# Changing a minibinder along the strand edge of a universal stress protein

The binder covered an exposed strand of its target, a universal stress protein from an unclassified member of the Cyanobacteriota, along with the loops at either end and a neighbouring hydrophobic patch. No binding was measured, and every structure and outcome here came from computational prediction.

Target sequence: MAGLLQKQTVLLPIDGSDCARLAVKWAVTTLPMDSTEFILLYVIVSNEGVRKDSAEYVNIARQTLLHTEQHVRELGATVKKSIHKIGSAVSTICMVADEEQVDLVVLGSHGRSGVAKMVMGSVSEGVLEKCQRPIVVYKTLQGRVDPNEA

Starting minibinder, 70 residues: PSEEARRVFRAPGKEFLEVAFGMRVEDLGTHLRVEPPPGTEVRVDVDRGIVTVRSDREEVLYVFPLEALQ

The predicted pose of the binder on its target:
Amino acid sequence: MAGLLQKQTVLLPIDGSDCARLAVKWAVTTLPMDSTEFILLYVIVSNEGVRKDSAEYVNIARQTLLHTEQHVRELGATVKKSIHKIGSAVSTICMVADEEQVDLVVLGSHGRSGVAKMVMGSVSEGVLEKCQRPIVVYKTLQGRVDPNEA
Amino acid sequence: PSEEARRVFRAPGKEFLEVAFGMRVEDLGTHLRVEPPPGTEVRVDVDRGIVTVRSDREEVLYVFPLEALQ
């Protein structure tokens, strides 16, 4: 009935922000653990044509992914794979969601304020417009740093 | 119109809402009746394919592509 015999794949784009961390926690604690596996995606946003020390950016992506993987596994959930890619956030998220044929994308909103109605980050809005997969946007209304960040 | 609303909520949305949010969802033919858990508010925008679930601590938008429900 709940589809426990079928695995669902959920994409979790992360960027090291509090919003992304809270969305990951929501997805892992809310979705049925026995029938869900997660793909973590870190997009290294390239906003210039000038060569950069890409090794530093890749190391940041890798460390963020490893930390998040550990957290997801500590909560009892399965990480199917972790991916980092260089590109624009919206296009890369939508491309990976399609390539991996995910059943759901879970995103954090960028807003921390108690005024929740109109504020959503440009990445979340872009993904809502372009992605062909179901999407969840998670937003905390508490307005304070989550103790779980420590 | 009512048939479109049923299609929007019957494919992945009904089961997801029941599993992920603990809602009771009943298809009344002309519309869906949703019964959220205590302490939550549910708002449904079938024309945009958006379900908003809100408590005093968080707001969760579930957005499903209208195309995928056809």

Binder residues Glu59, Leu61 and Val63 paired through backbone hydrogen bonds with target Lys139, Val137 and Ile135, and binder Arg57 extended the pairing to target Leu141. From the binder's first helix, Phe16, Val19 and Phe21 rested against the patch, which included target Trp26, Leu31, Pro32 and Val136. Each mutant was made from, and compared with, the best binder so far, called the parent sequence.

## The helix and the flanks of the pairing strand

Once p.Glu15Val, p.Asp56Met and p.Arg57Val were introduced, the predicted interaction weakened greatly. In the parent, helix residue Glu15 had no stable contact, loop residue Asp56 grazed target Leu141, and Arg57 met target Leu141 and Gln142. The mutant could not be placed reliably on the target. Three charged side chains had become hydrophobic, but no single change could be blamed.

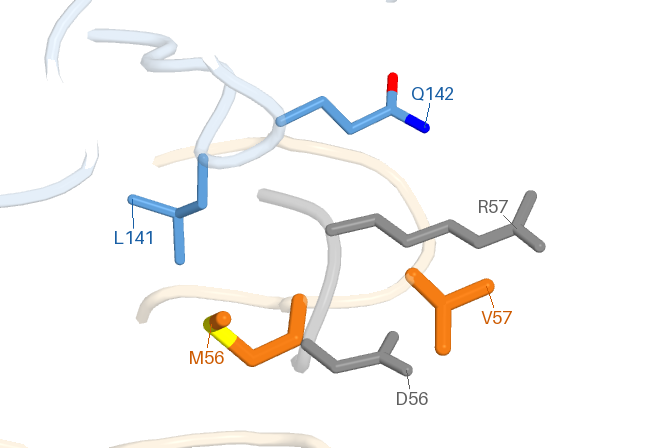
Changes p.Arg57Val and p.Asp56Met overlaid on the parent's pose near target Leu141 and Gln142, with old side chains gray, new ones orange and target residues blue. Here and below, any dashes link polar atoms that lie close in one sampled model; a bond that most other predictions lack is treated as absent in the text.

The mutant carrying p.Ala20Thr, p.Leu61Thr and p.Ala68Asn was predicted to far outperform the parent sequence, and replaced it. Helix residue Ala20 had only brushed target Thr30, whereas Thr20 lay against target Trp26, which binder Phe21 no longer packed against. Thr61 kept the backbone bond to target Val137. In the tail, Asn68 hydrogen-bonded to target Gln132, where alanine had made no lasting contact. Binder Phe64 and Pro65 also gained packing with target Pro134 and Gln132, respectively. A closer fit at both helix and tail may have contributed, though the three changes were not separated.

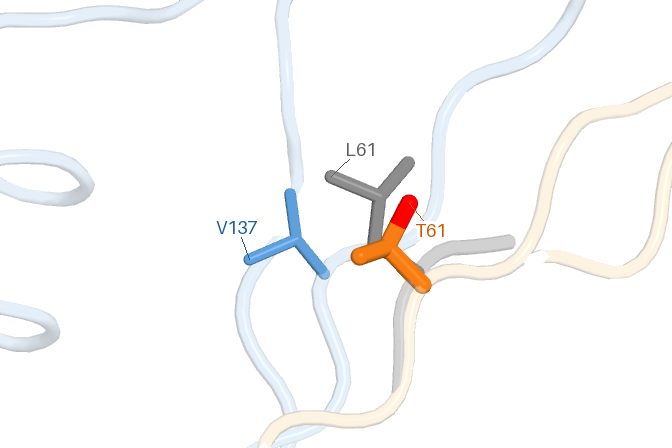
Change p.Leu61Thr beside target Val137.

Modelling placed p.Pro65Arg far below the parent sequence. Just past the binder's pairing strand, Pro65 had nestled against target Gln132, Arg133 and Pro134. Arginine hydrogen-bonded to the backbone of target Leu128 and Cys131 but kept only Gln132 of those three partners, and binder Tyr62 and Phe64 lost target Pro134. Proline's rigid ring probably held this corner in shape.

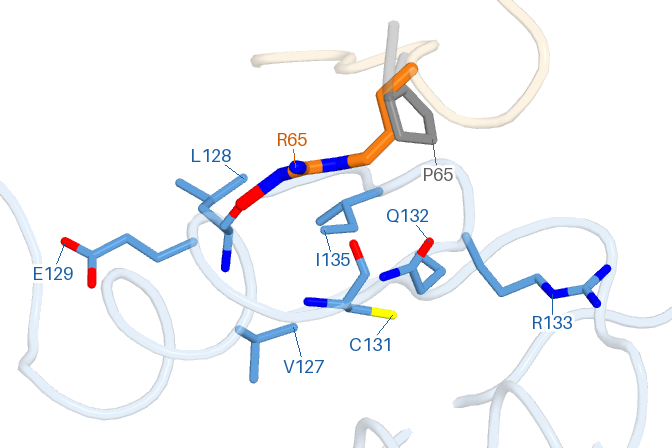
Change p.Pro65Arg among target Leu128, Cys131, Gln132 and Arg133.

The p.Arg54Leu mutant showed greatly reduced predicted binding. Arg54, on the binder's adjacent strand, had lain against target Leu141, which the shorter leucine hardly reached. That small contact loss did not readily explain so large a drop.

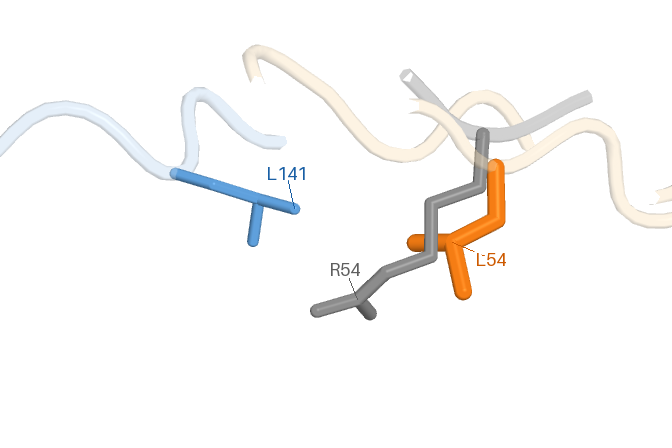
Change p.Arg54Leu near target Leu141.

With p.Pro12Arg, computed binding came out stronger, and this mutant became the parent sequence. Neither residue made a steady target contact, so contacts offered no explanation. Proline lacks the backbone hydrogen that helices use for bonding, and its removal may have steadied the binder's first helix.

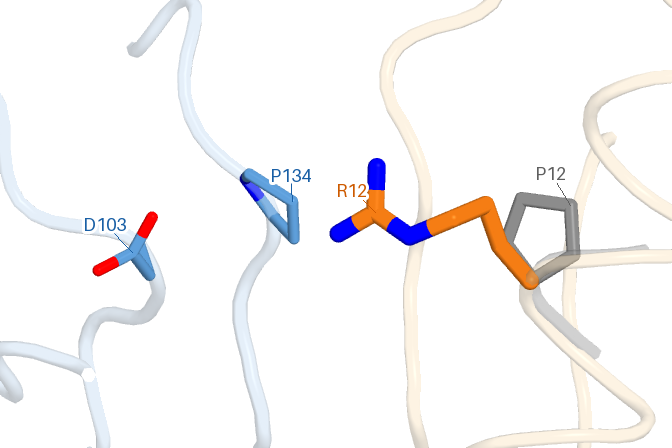
Change p.Pro12Arg with target Asp103 and Pro134.

## The loop beside target Leu141

The p.Arg57Val mutant was likely on par with the parent sequence. In this parent, Arg57 formed a salt bridge with target Glu149. Valine gave that up but retained the backbone bond to target Leu141 and packing with target Gln142. Exposed salt bridges often contribute little, since water competes for both charges.

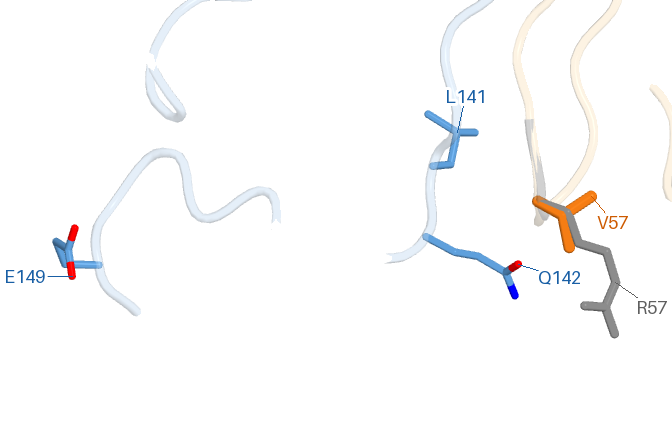
Change p.Arg57Val near target Leu141, Gln142 and Glu149.

Once p.Arg57Gln was introduced, the modelled interaction persisted essentially unaltered. Glutamine traded the salt bridge for a hydrogen bond to target Gln142 and kept the backbone pairing, suggesting that the main chain mattered more here than the side chain.

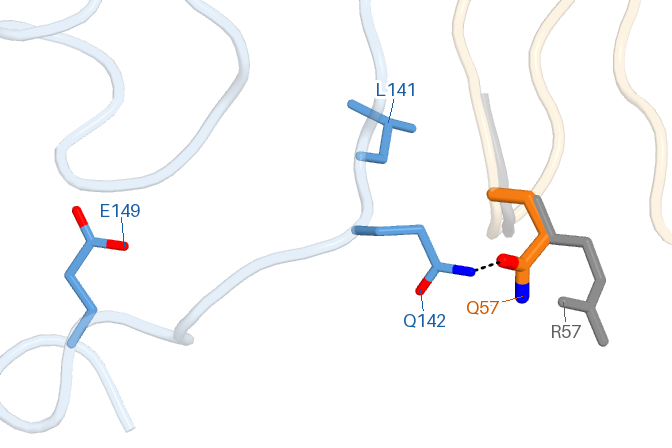
Change p.Arg57Gln near target Leu141, Gln142 and Glu149.

The mutant combining p.Phe21His, p.Arg57Glu and p.Glu59Arg was predicted to fall far short of the parent sequence. No dependable complex emerged, so its contacts were unknown. Phe21 had skimmed target Trp26, while Glu59 had paired with the backbone of target Lys139. Arginine near that lysine might have been repelled, or histidine might have disturbed the helix's packing, but neither was tested alone.

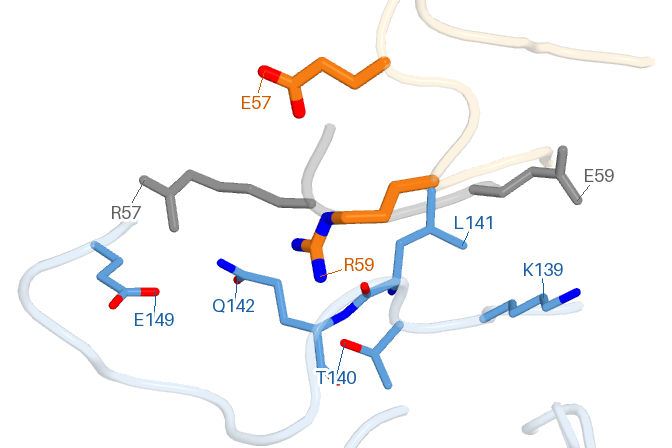
Changes p.Glu59Arg and p.Arg57Glu overlaid on the parent's pose near target Lys139, Leu141 and Glu149.

## Side chains along the strand and helix

Modelling put the combination of p.Tyr62His, p.Val63Leu and p.Pro65Asn below the parent sequence. Tyr62 had spanned target Leu104, Pro134 and Val136; the smaller histidine kept only Val136 and bonded to the backbone of target Ile135. Leu63 preserved valine's contacts. Asn65 bonded to the backbone of target Cys131 and Gln132 but left Arg133 and Pro134, and binder Phe64 also lost that proline. As with Arg65, new hydrogen bonds apparently failed to make up for lost packing.

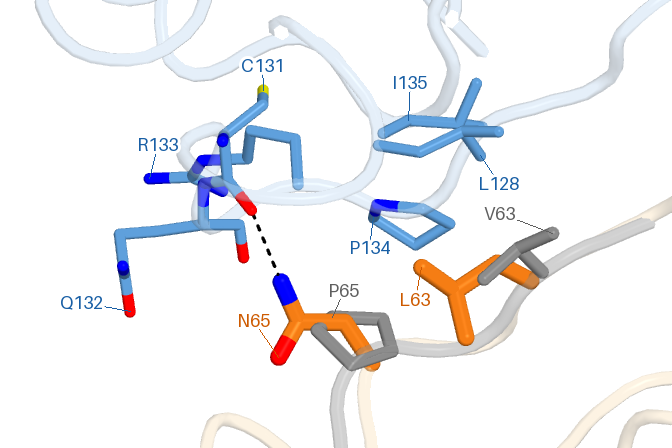
Changes p.Pro65Asn and p.Val63Leu by target Leu128 and residues Cys131 to Ile135.

The mutant with p.Phe16Tyr, p.Arg57Leu and p.Glu58Leu showed reduced predicted binding. Tyr16 still touched target Val136, while Leu57 retained only its backbone bond. On the strand, Leu58 lay against target Tyr138 but could not hydrogen-bond to it as glutamate had. That loss was one plausible cause, as was adding a hydroxyl to the hydrophobic patch.

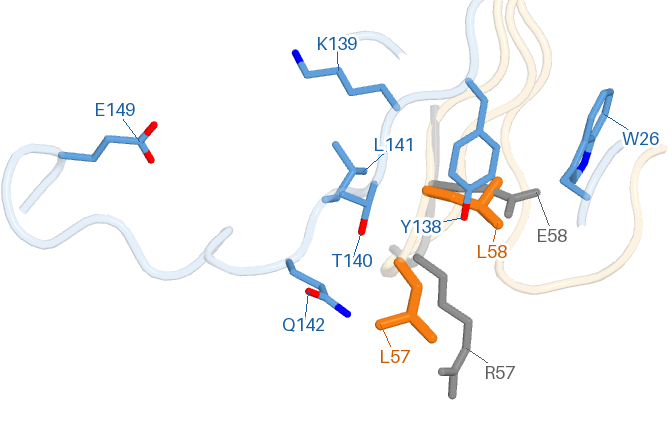
Changes p.Arg57Leu and p.Glu58Leu near target Tyr138, Leu141 and Gln142.

With p.Thr20Ile, p.Ser55Gln and p.Arg57Ala, computed binding came out about equal to that of the parent sequence. Ile20 kept target Trp26 and added Leu4, Thr30 and Leu31, while binder Glu15 reached target Gly3 and Leu4. Gln55 lost serine's faint touch on target Leu141. Ala57 lacked the salt bridge but kept the pairing and added a backbone hydrogen bond with target Thr140. The broader interface brought no net gain.

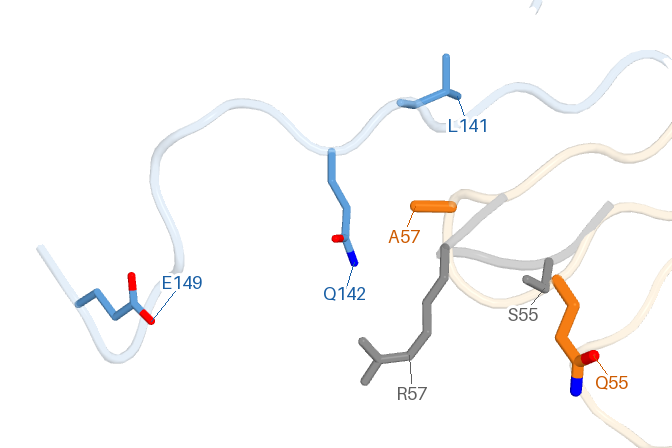
Changes p.Arg57Ala and p.Ser55Gln near target Leu141, Gln142 and Glu149.

## The tail and the strand's exposed positions

The p.Asn68Ser mutant was likely as good a binder as the parent sequence. Asn68 had packed against target Gln132 and hydrogen-bonded to its backbone. The shorter serine scarcely reached it, suggesting that this bond was dispensable.

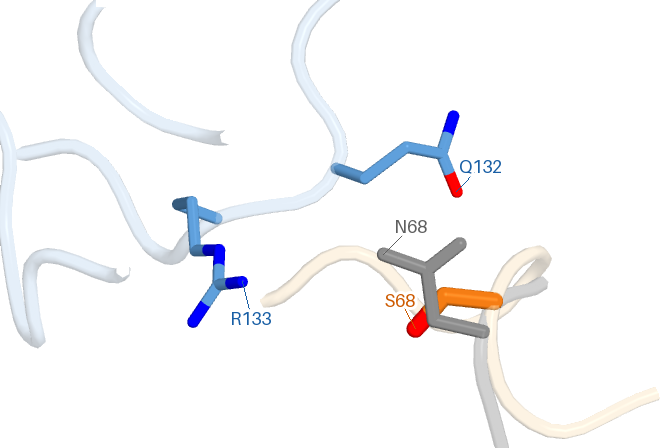
Change p.Asn68Ser beside target Gln132 and Arg133.

Once p.Asn68Met was introduced, the predicted interaction held steady. Methionine rested on target Gln132 without the hydrogen bond, so this tail position seemed to accept polar and nonpolar side chains alike.

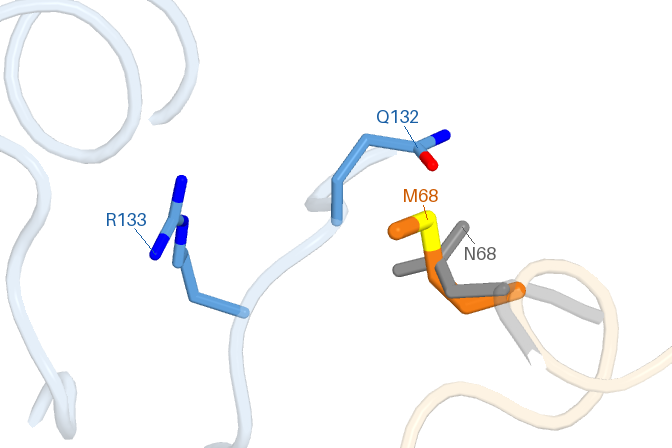
Change p.Asn68Met beside target Gln132 and Arg133.

The mutant bearing p.Arg54Gln, p.Arg57His and p.Thr61Arg paralleled the parent sequence in predicted binding. Gln54 still lay against target Leu141, and His57 lost only the contact with target Glu149. Arg61 maintained the bond to target Val137, which, being between backbones, required no particular side chain.

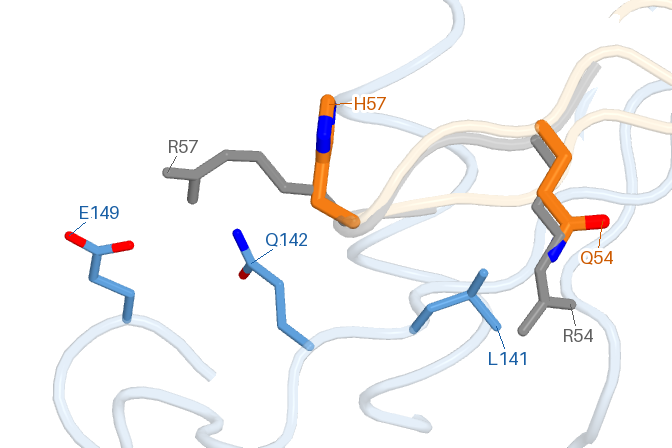
Changes p.Arg57His and p.Arg54Gln near target Leu141, Gln142 and Glu149.

Modelling placed p.Arg57Glu with p.Thr61Ile and p.Asn68Gln level with the parent sequence. Both backbone bonds survived, and Gln68 touched target Gln132 without hydrogen-bonding. Charge reversal at position 57 removed the salt bridge yet was tolerated, so it was unlikely to have been the sole cause of the earlier drop with His21 and Arg59.

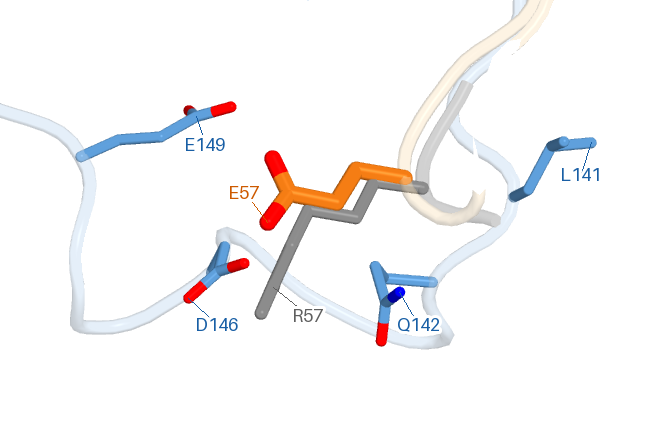
Change p.Arg57Glu near target Leu141, Gln142, Asp146 and Glu149.

The mutant with p.Asp56Glu, p.Glu58Gln and p.Phe64Leu showed unchanged predicted binding. Glu56 remained peripheral, and Leu64 took over phenylalanine's packing on target Pro134, although binder Pro65 lost that contact. Gln58 preserved the hydrogen bond to target Tyr138, hinting that a polar group served here as well as a charge.

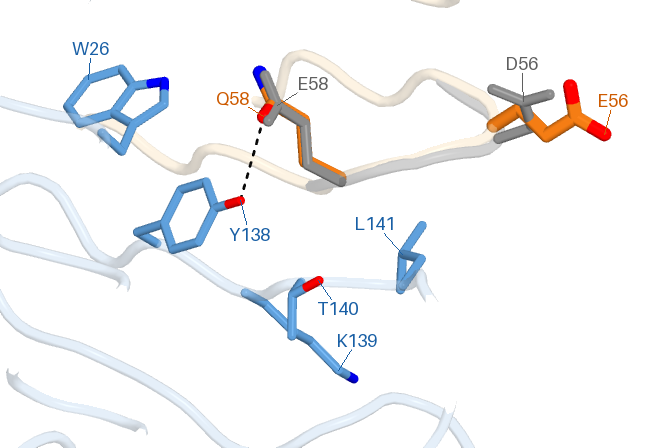
Changes p.Glu58Gln and p.Asp56Glu near target Trp26, Tyr138 and Leu141.

## The hydrophobic patch and the far loop

With p.Phe16Leu, p.Arg57Asp and p.Tyr62Trp, computed binding came out weaker than for the parent sequence. Leu16 lost target Val136, while Asp57 kept its backbone bond and hydrogen-bonded to target Gln142. Trp62 reached target Trp26 and Leu31 but left Pro134. Binder Val19, Thr20 and Asn68 also lost packing. The bulkier ring may have displaced the helix, although the smaller residue at 16 could equally have loosened it.

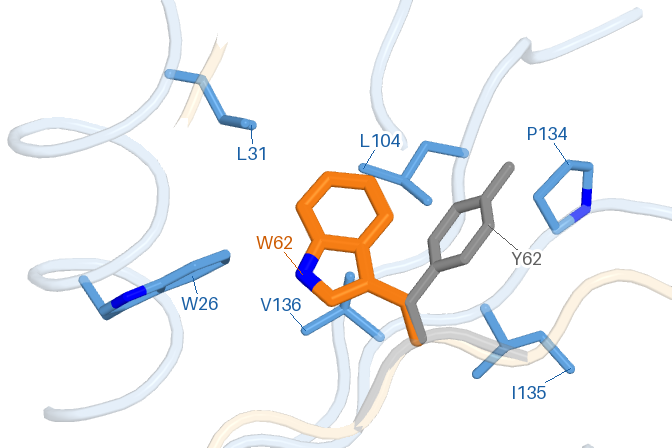
Change p.Tyr62Trp among target Trp26, Leu31, Leu104, Pro134 and Val136.

The mutant combining p.Arg54Asn, p.Ser55Ile and p.Arg57Gln was likely on par with the parent sequence. Neither Asn54 nor Ile55 held a target contact, and binder Val60 lost target Tyr138, but Gln57 packed on target Leu141 and Gln142. Position 54 could thus do without Leu141, at least in this combination. The earlier leucine may instead have suffered from being hydrophobic at an exposed site.

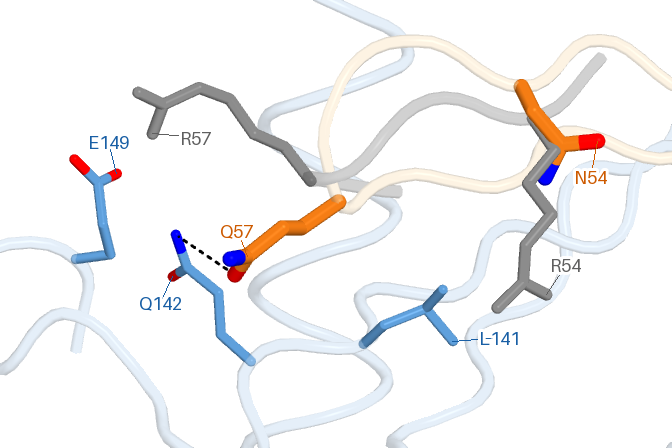
Changes p.Arg57Gln and p.Arg54Asn near target Leu141, Gln142 and Glu149.

Once p.Thr20His was introduced, the predicted interaction weakened. Histidine left target Trp26 for Leu31 and Pro32, while binder Phe21 regained Trp26. Its polar ring probably fitted this nonpolar pocket less well than the compact, branched threonine or isoleucine.

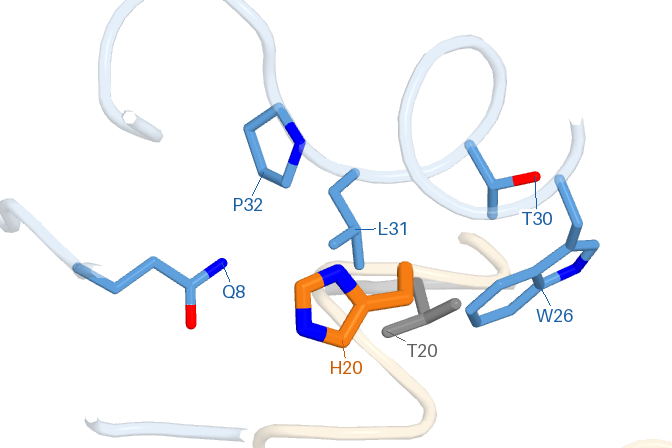
Change p.Thr20His among target Trp26, Thr30, Leu31 and Pro32.

## The whole interface

The best design carried p.Pro12Arg, p.Ala20Thr, p.Leu61Thr and p.Ala68Asn. It had a confidently modelled interface and was predicted to bind far better than the starting minibinder.

Final sequence: PSEEARRVFRARGKEFLEVTFGMRVEDLGTHLRVEPPPGTEVRVDVDRGIVTVRSDREEVTYVFPLENLQ

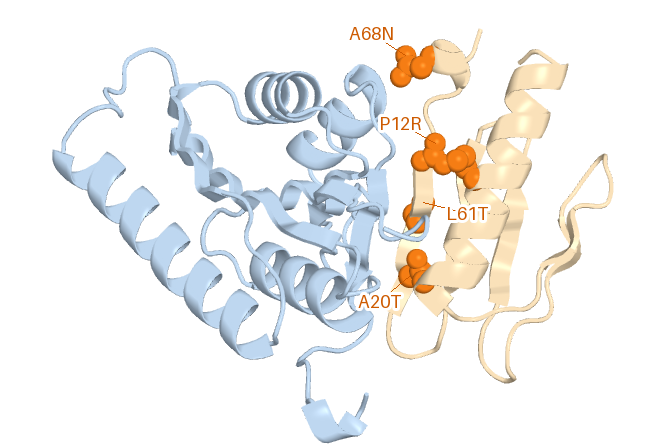
The final complex, with the target pale blue, the binder pale orange and side chains differing from the start as orange spheres.

The predictions favored a binder whose positions 57, 59, 61 and 63 paired with the target's backbone, with hydrophobic packing alongside. Pro65 beside target Pro134 and a compact, branched residue at 20 against target Trp26 had the clearest support, and arginine was preferred to proline at 12. Mutants with several changes suggested, less firmly, keeping Phe16 and Tyr62 over target Val136, Glu59 by target Lys139, and glutamate or glutamine at 58 for target Tyr138. Positions 57, 61 and 68 accepted varied side chains, while 54 fared best when polar. The predictions disfavored leucine at 54, histidine at 20, and trading the packing around target Pro134 for extra hydrogen bonds.